# Shaping a minibinder against sirohydrochlorin cobaltochelatase

The target, a bacterial sirohydrochlorin cobaltochelatase: MNGPLCKHHCAHHFIWKNLIFSPGESIMEGTLDAVLLLGHGSRVAAANLPLGEVAAMLSVAMGGVKVKPAFLQLAEPSLGAALEELYEGGARKVAIMPFFLFPGAHVLEDIPEELEKARQKHPDFELVMSSHIGAHPKLAEIALERIKESVS

The starting minibinder, 89 residues long: PSEAERRLEERIARNLLDAMEGEFFRRYEELVSAEPPSEESVQRLINSMLDAFDRILKAVKVEAKRRRRILRILRDILRELIDAMLAAQ

Here is the predicted structure of the unmutated complex.
């Protein structure tokens, strides 16, 4: 919330919350209220934007479940801020999807610590962490597609 | 569309836009840092966002009739949102 956009950010967030954000009904069997799609974060602001596009695709694939992008570092919202926003909006059962290839210290230490802080603050917050993206046959298929595009 | 389909499509639209909050604000900040916004520049912002949503909905294979209805909902939301944000400057 710091920086040259602070004044507009506060008013724009109020308008955004009134028009876009609403506590929706869960439509997913198993009662999941939202997914937090968690990226690493980059100091290059444009590099962070594709995570929102993936979140939108995932939301549709899940039948319209809210999917909120968030970042471990260098970009907003942070993991903690996104969790608080979801809770204040009424979400109680949230899955965290760590959207990165390798399980560095962030997967092993920082994410679990932040989830535990949120659970202690909000005892009725049900937070589950999925496996990170990691190695997967579909990633190899995407890589092949990109290679083919470069030689056509 | 049935009442249930309409509610689902409205939820999909709002959650699509919510997921794309960062992209929206990037484009909005570009609009307001230029000369005073015009109807043409507002329409360009809306159309660029709708093009992105159309691509997303096609990529996940949403049926064409449903996709058009969702895009119409998104257009109305984007217009209301941008008008409210510009009025608050």
């Amino acid at each position: 919330m710091n920086g040259p956009l602070c004044k507009h950010h506060c008013a724009h967030h109020f308008i955004w919350k009134n028009l876009i954000f609403s506590p929706g009904e869960s439509i997913m069997e198993g009662t999941l209220d939202a997914v937090l799609l968690l990226g690493h974060g980059s100091r290059v602001a444009a590099a962070n934007l594709p995570l929102g596009e993936v979140a939108a695709m995932l939301s549709v694939a899940m039948g319209g479940v809210k999917v909120k992008p968030a970042f471990l570092q260098l970009a907003e919202p942070s993991l903690g801020a996104a969790l608080e926003e979801l809770y204040e909006g009424g979400a109680r059962k949230v899955a965290i999807m760590p959207f990165f290839l390798f399980p560095g210290a962030h997967v092993l230490e920082d994410i679990p610590e932040e989830l535990e802080k949120a659970r202690q603050k909000h005892p009725d917050f049900e937070l589950v962490m999925s496996s990170h993206i990691g190695a997967h046959p579909k990633l190899a298929e995407i890589a092949l597609e990109r290679i083919k595009e470069s030689v056509s | 569309p049935s009442e249930a389909e309409r509610r689902l499509e409205e939820r999909i639209a709002r959650n699509l836009l919510d997921a794309m909050e960062g992209e929206f604000f990037r484009r909005y900040e570009e609009l307001v840092s230029a000369e005073p916004p015009s109807e043409e520049s507002v329409q360009r912002l809306i159309n660029s966002m709708l093009d992105a949503f159309d691509r997303i909905l096609k990529a996940v294979k949403v049926e064409a009739k449903r996709r058009r209805r969702i895009l119409r909902i998104l257009r109305d939301i984007l217009r209301e949102l941008i008008d409210a944000m510009l009025a608050a400057q």

The site spans two helical stretches of the target. One presents H12, I15, W16, L19 and I20, and the other L49, G52, E53, A56, M57 and V60. Beside these largely nonpolar surfaces lie the target's G63 and G64, in a loop, and its positively charged K66 and K68. The binder's helix 1 meets both stretches, with helix 2 near the target's M57 and helix 3 near its I15 and L19.

All structures and binding outcomes here are computational estimates, and none has been measured. Each design is built from and compared with the working design, the best one so far.

## Along the three helices

Design 1 makes the swap E23T in binder helix 1, where the glutamate only grazes the target's L49. Is it predicted to improve on the starting binder?

Result: Yes, predicted binding improves, and E23T enters the working design. The threonine makes just as little contact, but binder R26 now rests against the target's A46, and binder Q89 hydrogen-bonds to the target's H12. The benefit may therefore be indirect.

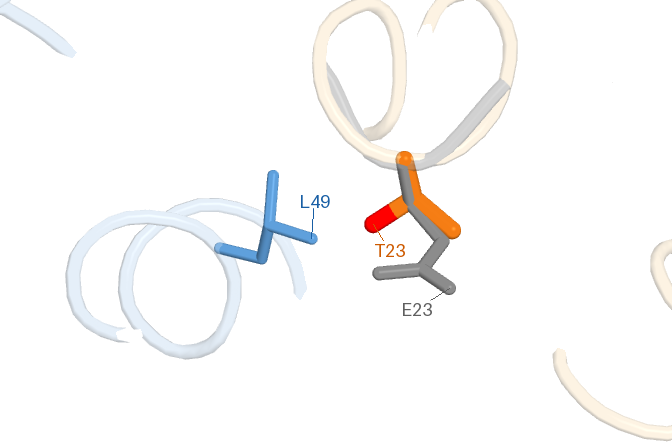
E23T beside the target's L49, with the old side chain in gray, the new one in orange and target residues in blue. Here and below, any dashes link polar atoms that lie close in one sampled model; the discussion ignores those that don't recur across predictions.

Design 2 tries I56V in binder helix 2, shortening a side chain that lies against the target's A56 and M57. What is the verdict for binding?

Result: Neutral; computed binding is flat, and I56 stays. Valine reaches both partners, so the extra methyl group seems dispensable. Binder M20 loses touch with the target's G52, and the Q89 hydrogen bond disappears.

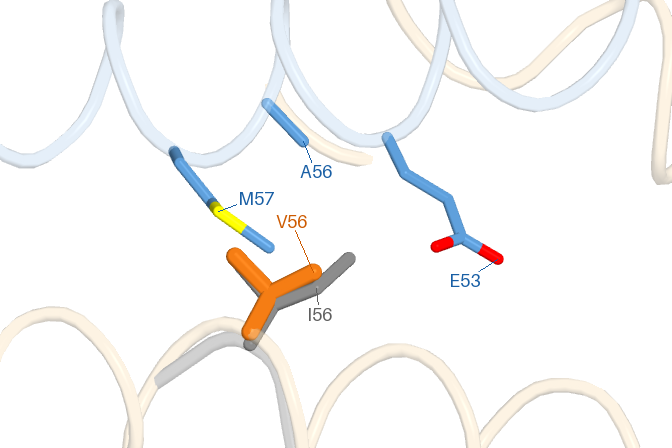
I56V with the target's E53, A56 and M57.

Design 3 reverses a charge with K65E in binder helix 3, where the lysine has no lasting contact with the target. Does this swap gain affinity?

Result: No, predicted affinity is about the same, and K65 stays. The glutamate finds no partner either, which probably explains the indifference. Binder Q89 again loses its hydrogen bond at no evident cost.

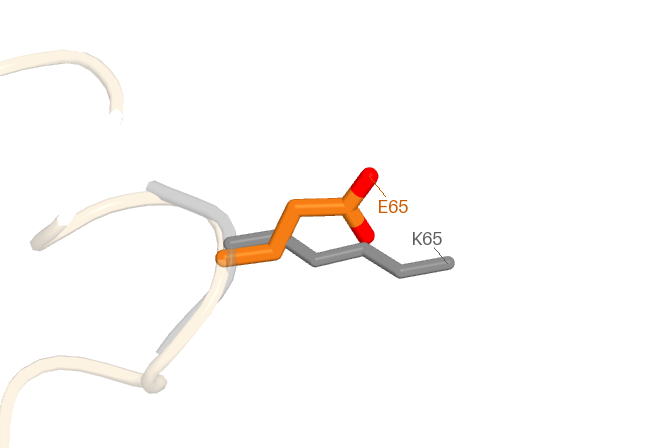
K65E, with no target residue near enough to be drawn.

Design 4 pairs I56F with M85N. Binder I56 touches the target's A56 and M57, while M85, in helix 3, covers the target's H12 and I15. Could the pair weaken the interaction?

Result: Yes, it is predicted to weaken it, and both swaps are dropped. F56 adds contact with the target's E53, and N85 hydrogen-bonds to H12 while still touching I15. Binder Q89 loses its bond. The ring may be too bulky, or asparagine a poor substitute for nonpolar cover; the two cannot be separated.

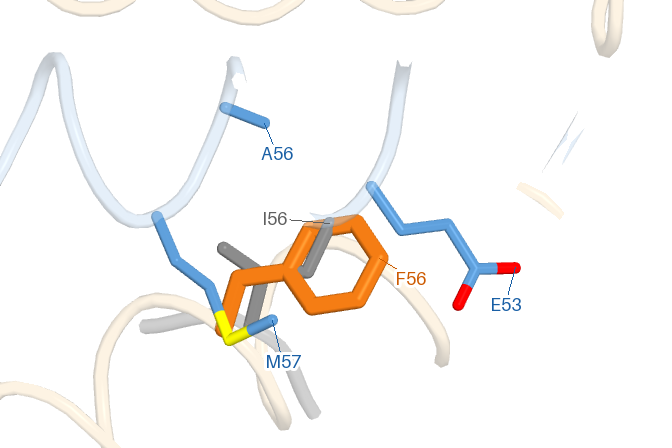
I56F against the target's E53, A56 and M57.

## The rim and the centre

Design 5 combines L8W and E29Q, far apart on binder helix 1. L8 brushes the target's G63, and E29 its H12. Does the pair help, hurt or leave binding alone?

Result: It is neutral in the prediction and is not kept. W8 lies on G63 and hydrogen-bonds to its backbone, while Q29 remains marginal. Gains may be offset by losses nearby, including binder N15's bond to the target's K66 and binder L16's contact with the target's V60.

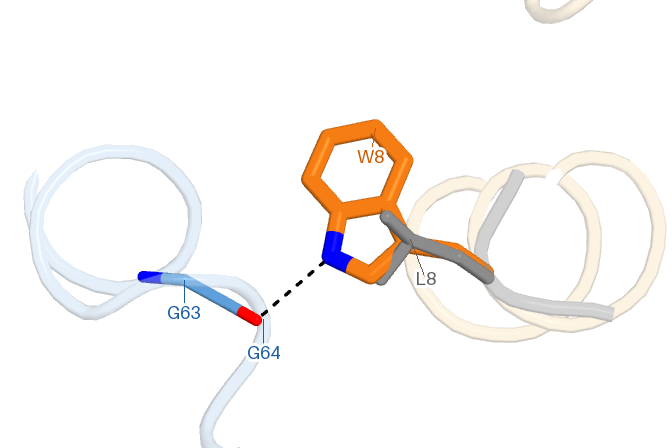
L8W near the target's G63 and G64.

Design 6 joins E21I and I56R. Binder E21, in helix 1, rests on the target's W16 and forms a salt bridge with its K68, though it also sits near the target's like-charged E85. Binder I56 meets the target's A56 and M57. What outcome is expected relative to the working design?

Result: Predicted binding is severely impaired, and the pair is discarded. No reliable bound arrangement emerges, so there are no new contacts to read. Placing a charge on a nonpolar patch, removing a salt bridge, or both could be responsible.

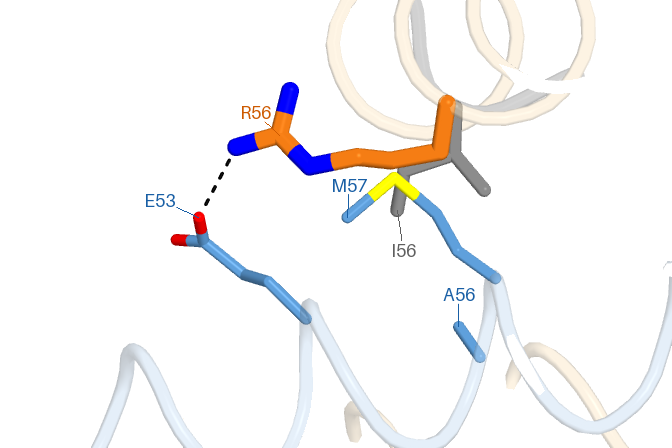
I56R with the target's E53, A56 and M57.

Design 7 places A84T in binder helix 3, where alanine just reaches the target's I15 and L19. Is this predicted to be an improvement?

Result: No, the two are predicted to be roughly equal, and A84 stays. Threonine sits more firmly on I15 and binder Q89 loses its bond, with little apparent net effect.

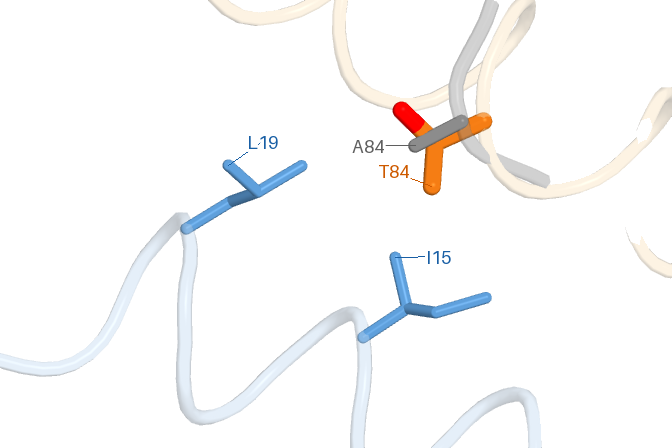
A84T beside the target's I15 and L19.

Design 8 enlarges a helix 2 residue with V60I. This binder valine nestles against the target's M57 and the target's own V60. What verdict does the swap earn?

Result: Unfavorable; modelled binding goes down, and valine stays. Isoleucine keeps both partners, and only binder Q89's seemingly dispensable bond is lost, so the contacts do not explain the drop. The space may simply be too snug for another methyl group.

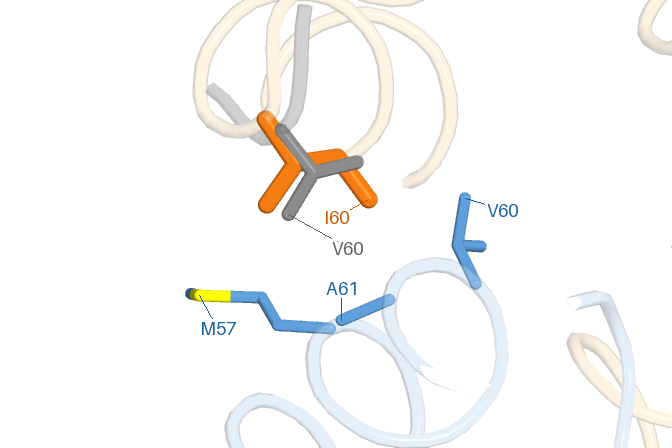
V60I with the target's M57, V60 and A61.

Design 9 couples L16Y with A88L. Binder L16, in helix 1, lies on the target's A56 and V60, and A88, at the end of helix 3, skims the target's I15. Does the pair gain affinity?

Result: No, it sharply reduces predicted affinity and is dropped. L88 gains packing on the target's A11 and I15, but Y16 keeps only A56. Binder N15 and D18 lose their hydrogen bonds to the target's K66 and W16, and binder R26 leaves the target's A46. Tyrosine may be displacing helix 1, though A88L could share the blame.

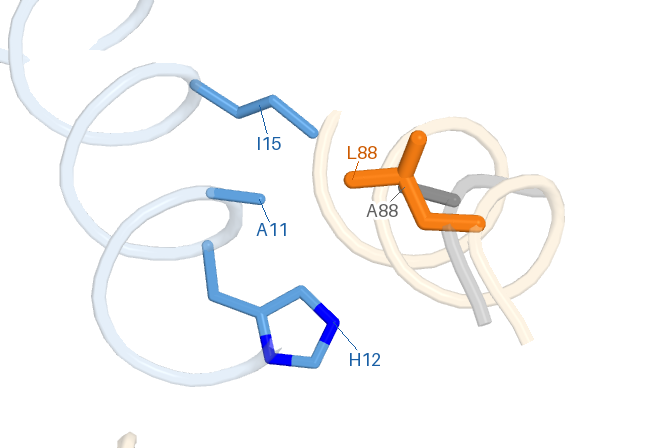
A88L near the target's A11, H12 and I15.

## The face of helix 1

Design 10 introduces E29Y, where the binder's glutamate makes only glancing contact with the target's H12. Could this weaken the interaction?

Result: Unlikely; binding is expected to stay similar, and E29 remains. Tyrosine both leans on H12 and hydrogen-bonds to it, while binder Q89 gives up its own bond there. Extra contact at this edge seems to buy little.

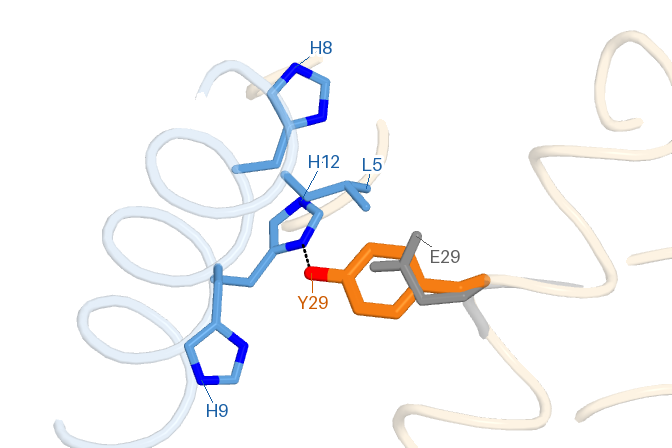
E29Y with the target's L5, H8, H9 and H12.

Design 11 removes a side chain with N15G. Binder N15 hydrogen-bonds to the backbone of the target's G64 and to its K66, and also lies against that lysine. Is the swap helpful, harmful or neutral?

Result: Neutral, as computed, and N15 stays. Glycine hardly reaches the target's S59 and G64, and binder D18 loses its bond to the target's W16 and its salt bridges with K66 and K68. New packing of binder L8, R11 and D18 on the target's loop may compensate.

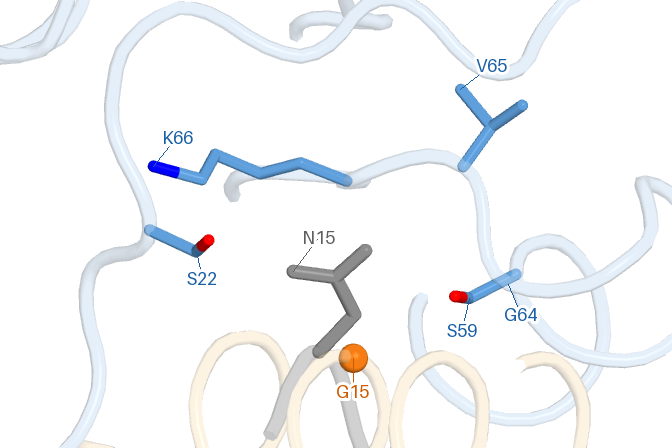
N15G among the target's S22, S59, G64, V65 and K66.

Design 12 makes the swap M20F, where the binder's methionine lies across the target's G52 and E53. How is binding expected to compare with the working design?

Result: It is predicted to be greatly impaired, so M20 stays. Phenylalanine touches the same residues, but binder N15, D18 and Q89 lose hydrogen bonds, and D18 approaches the target's like-charged E85. A flexible chain probably fits against this shallow surface in a way that a rigid ring cannot without shifting the binder.

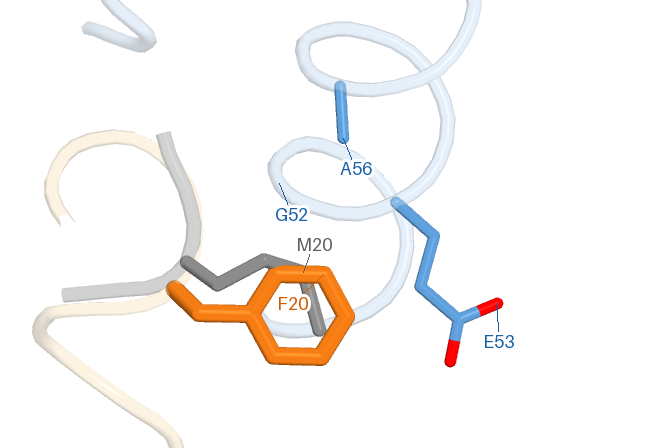
M20F against the target's G52, E53 and A56.

Design 13 combines R11E and E29Q. Binder R11 forms a salt bridge with the target's E25, and binder E29 grazes the target's H12. Is the pair predicted to improve on the working design?

Result: No, predicted binding is roughly equal, and neither swap is kept. E11 has no stable partner, Q29 still only grazes H12, and binder Q89's bond is lost. The salt bridge seems to contribute little, as is common for ion pairs exposed to water.

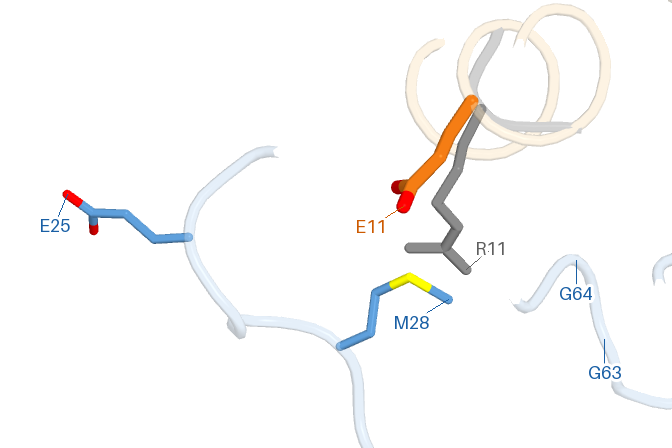
R11E near the target's E25, M28, G63 and G64.

## Packing against the target's two helices

Design 14 pairs L16M with L81V. Binder L16 contacts the target's A56 and V60, while L81, in helix 3, meets the target's W16, L19 and I20. What is the verdict on this pair?

Result: Favorable; predicted binding goes up, and both swaps join the working design. M16 keeps the target's V60, V81 keeps its L19 and I20, and binder Q89's bond goes. With no new partners, the contacts do not explain the gain. A flexible methionine or a smaller valine may let the helices settle better, but neither can be credited alone.

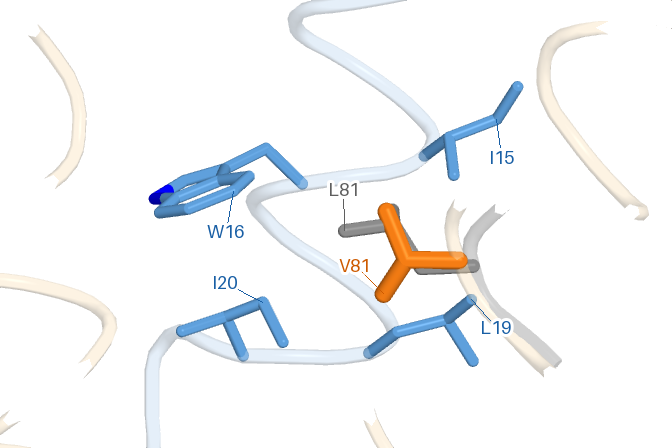
L81V with the target's I15, W16, L19 and I20.

Design 15 tries R26L in binder helix 1, where arginine lies along the target's A46 and L49. Does the swap raise affinity?

Result: No, computed affinity is essentially unchanged, and R26 stays. Leucine only brushes L49, suggesting that packing at this end of the site matters little.

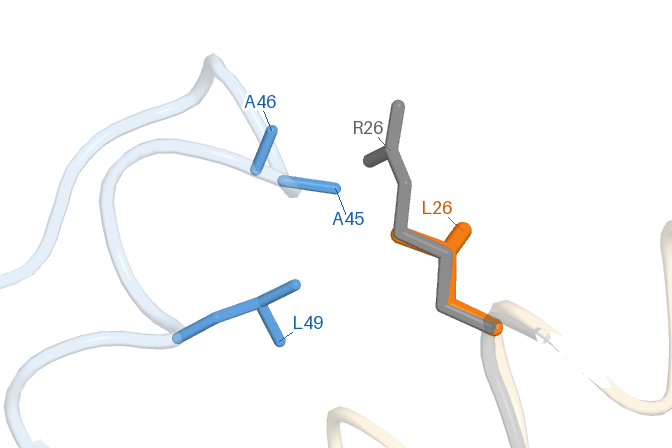
R26L beside the target's A45, A46 and L49.

Design 16 makes two swaps in binder helix 1, M16F and F24M. M16 rests on the target's V60, and F24 on its W16. Could they weaken the interaction?

Result: Yes, weaker binding is predicted, and both are dropped. F16 reaches the target's A56 and V60, and M24 still meets W16. However, binder D18 loses its links to the target's W16 and K68, and binder M20 leaves the target's G52. As in design 9, a ring at position 16 may unseat the helix, although losing the ring at 24 could also matter.

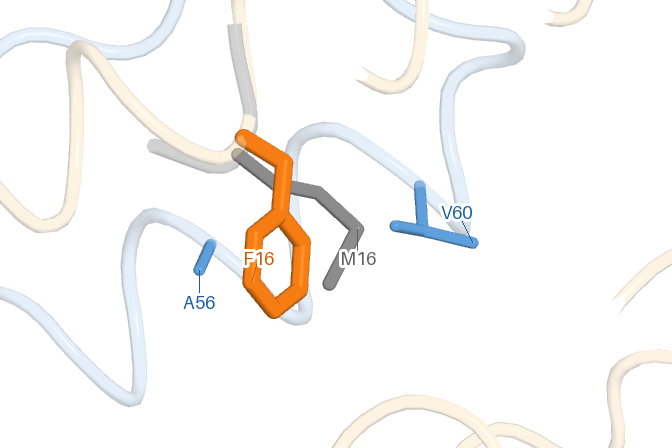
M16F against the target's A56 and V60.

Design 17 joins E21Q and I56V. Binder E21 lies on the target's W16 and pairs with its K68, while binder I56 touches the target's A56 and M57. Do the swaps help, hurt or do neither?

Result: Neither, by prediction, and they are not kept. Q21 still covers W16 and now hydrogen-bonds to K68, so a charge here appears unnecessary. V56 retains both partners, binder A59 gains the target's M57, and binder M20 loses the target's G52.

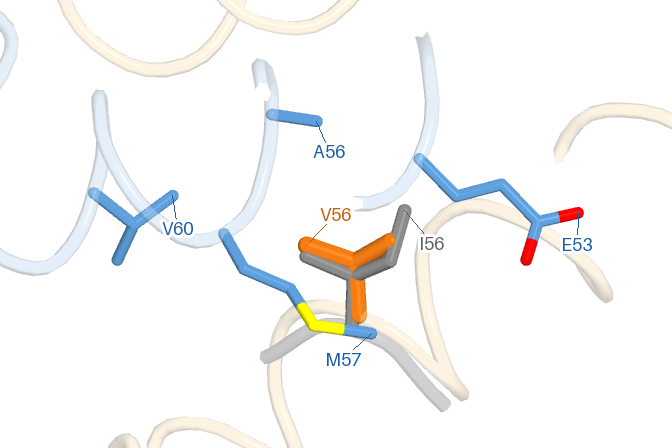
I56V, made alongside E21Q, with the target's E53, A56, M57 and V60.

Design 18 applies I56V alone, now in a binder carrying M16 and V81. The isoleucine still lies on the target's A56 and M57. What binding outcome is expected?

Result: Predicted binding is comparable, and I56 stays. Valine keeps both partners, with the same shifts at binder A59 and M20 as in design 17. Either branched side chain seems to suit this patch.

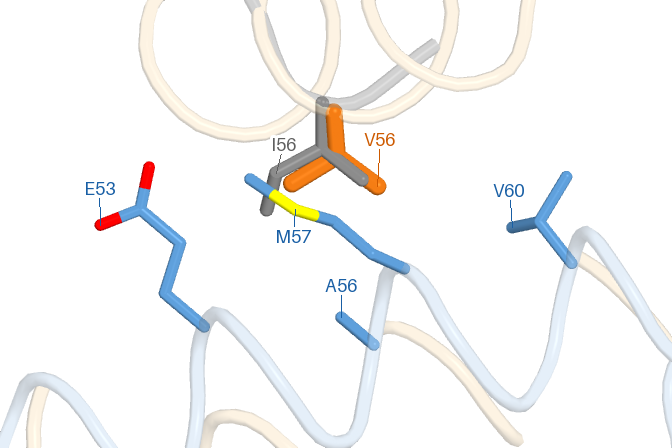
I56V alone, with the target's E53, A56, M57 and V60.

## The whole interface

The best design overall is design 14, carrying E23T, L16M and L81V. It is predicted to bind far better than the start, with a confidently modelled interface.

Its sequence: PSEAERRLEERIARNMLDAMEGTFFRRYEELVSAEPPSEESVQRLINSMLDAFDRILKAVKVEAKRRRRILRILRDILREVIDAMLAAQ

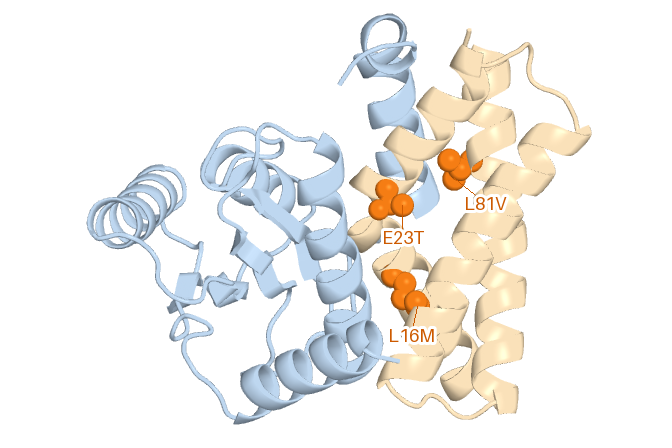
The final complex, with the target in pale blue, the binder in pale orange and the side chains that differ from the start as orange spheres.

The predictions favor a mostly nonpolar binder face with side chains of carefully matched size. Against the target's helix from G52 to V60, they favor methionine at binder position 20, isoleucine or valine at 56, and valine at 60. Methionine at 16 is favored together with valine at 81, and threonine at 23 helps despite scant contact.

Binder L17, E21, F24 and F25 surround the target's W16, while binder V81 and M85 cover its L19, I20, H12 and I15. Their individual importance is inferred from the structure, since none is swapped alone. At binder position 21, either glutamate or glutamine can engage the target's K68. Binder positions 8, 11, 15, 26, 29, 65 and 84 tolerate the swaps tried, and added contacts there bring no predicted gain.

The predictions argue most directly against phenylalanine at binder position 20 and isoleucine at 60. Paired swaps also cast doubt on aromatic rings at 16 and on phenylalanine or arginine at 56, though their companion swaps may contribute. For this target, the predictions favor a close aliphatic fit over extra bulk or extra contacts.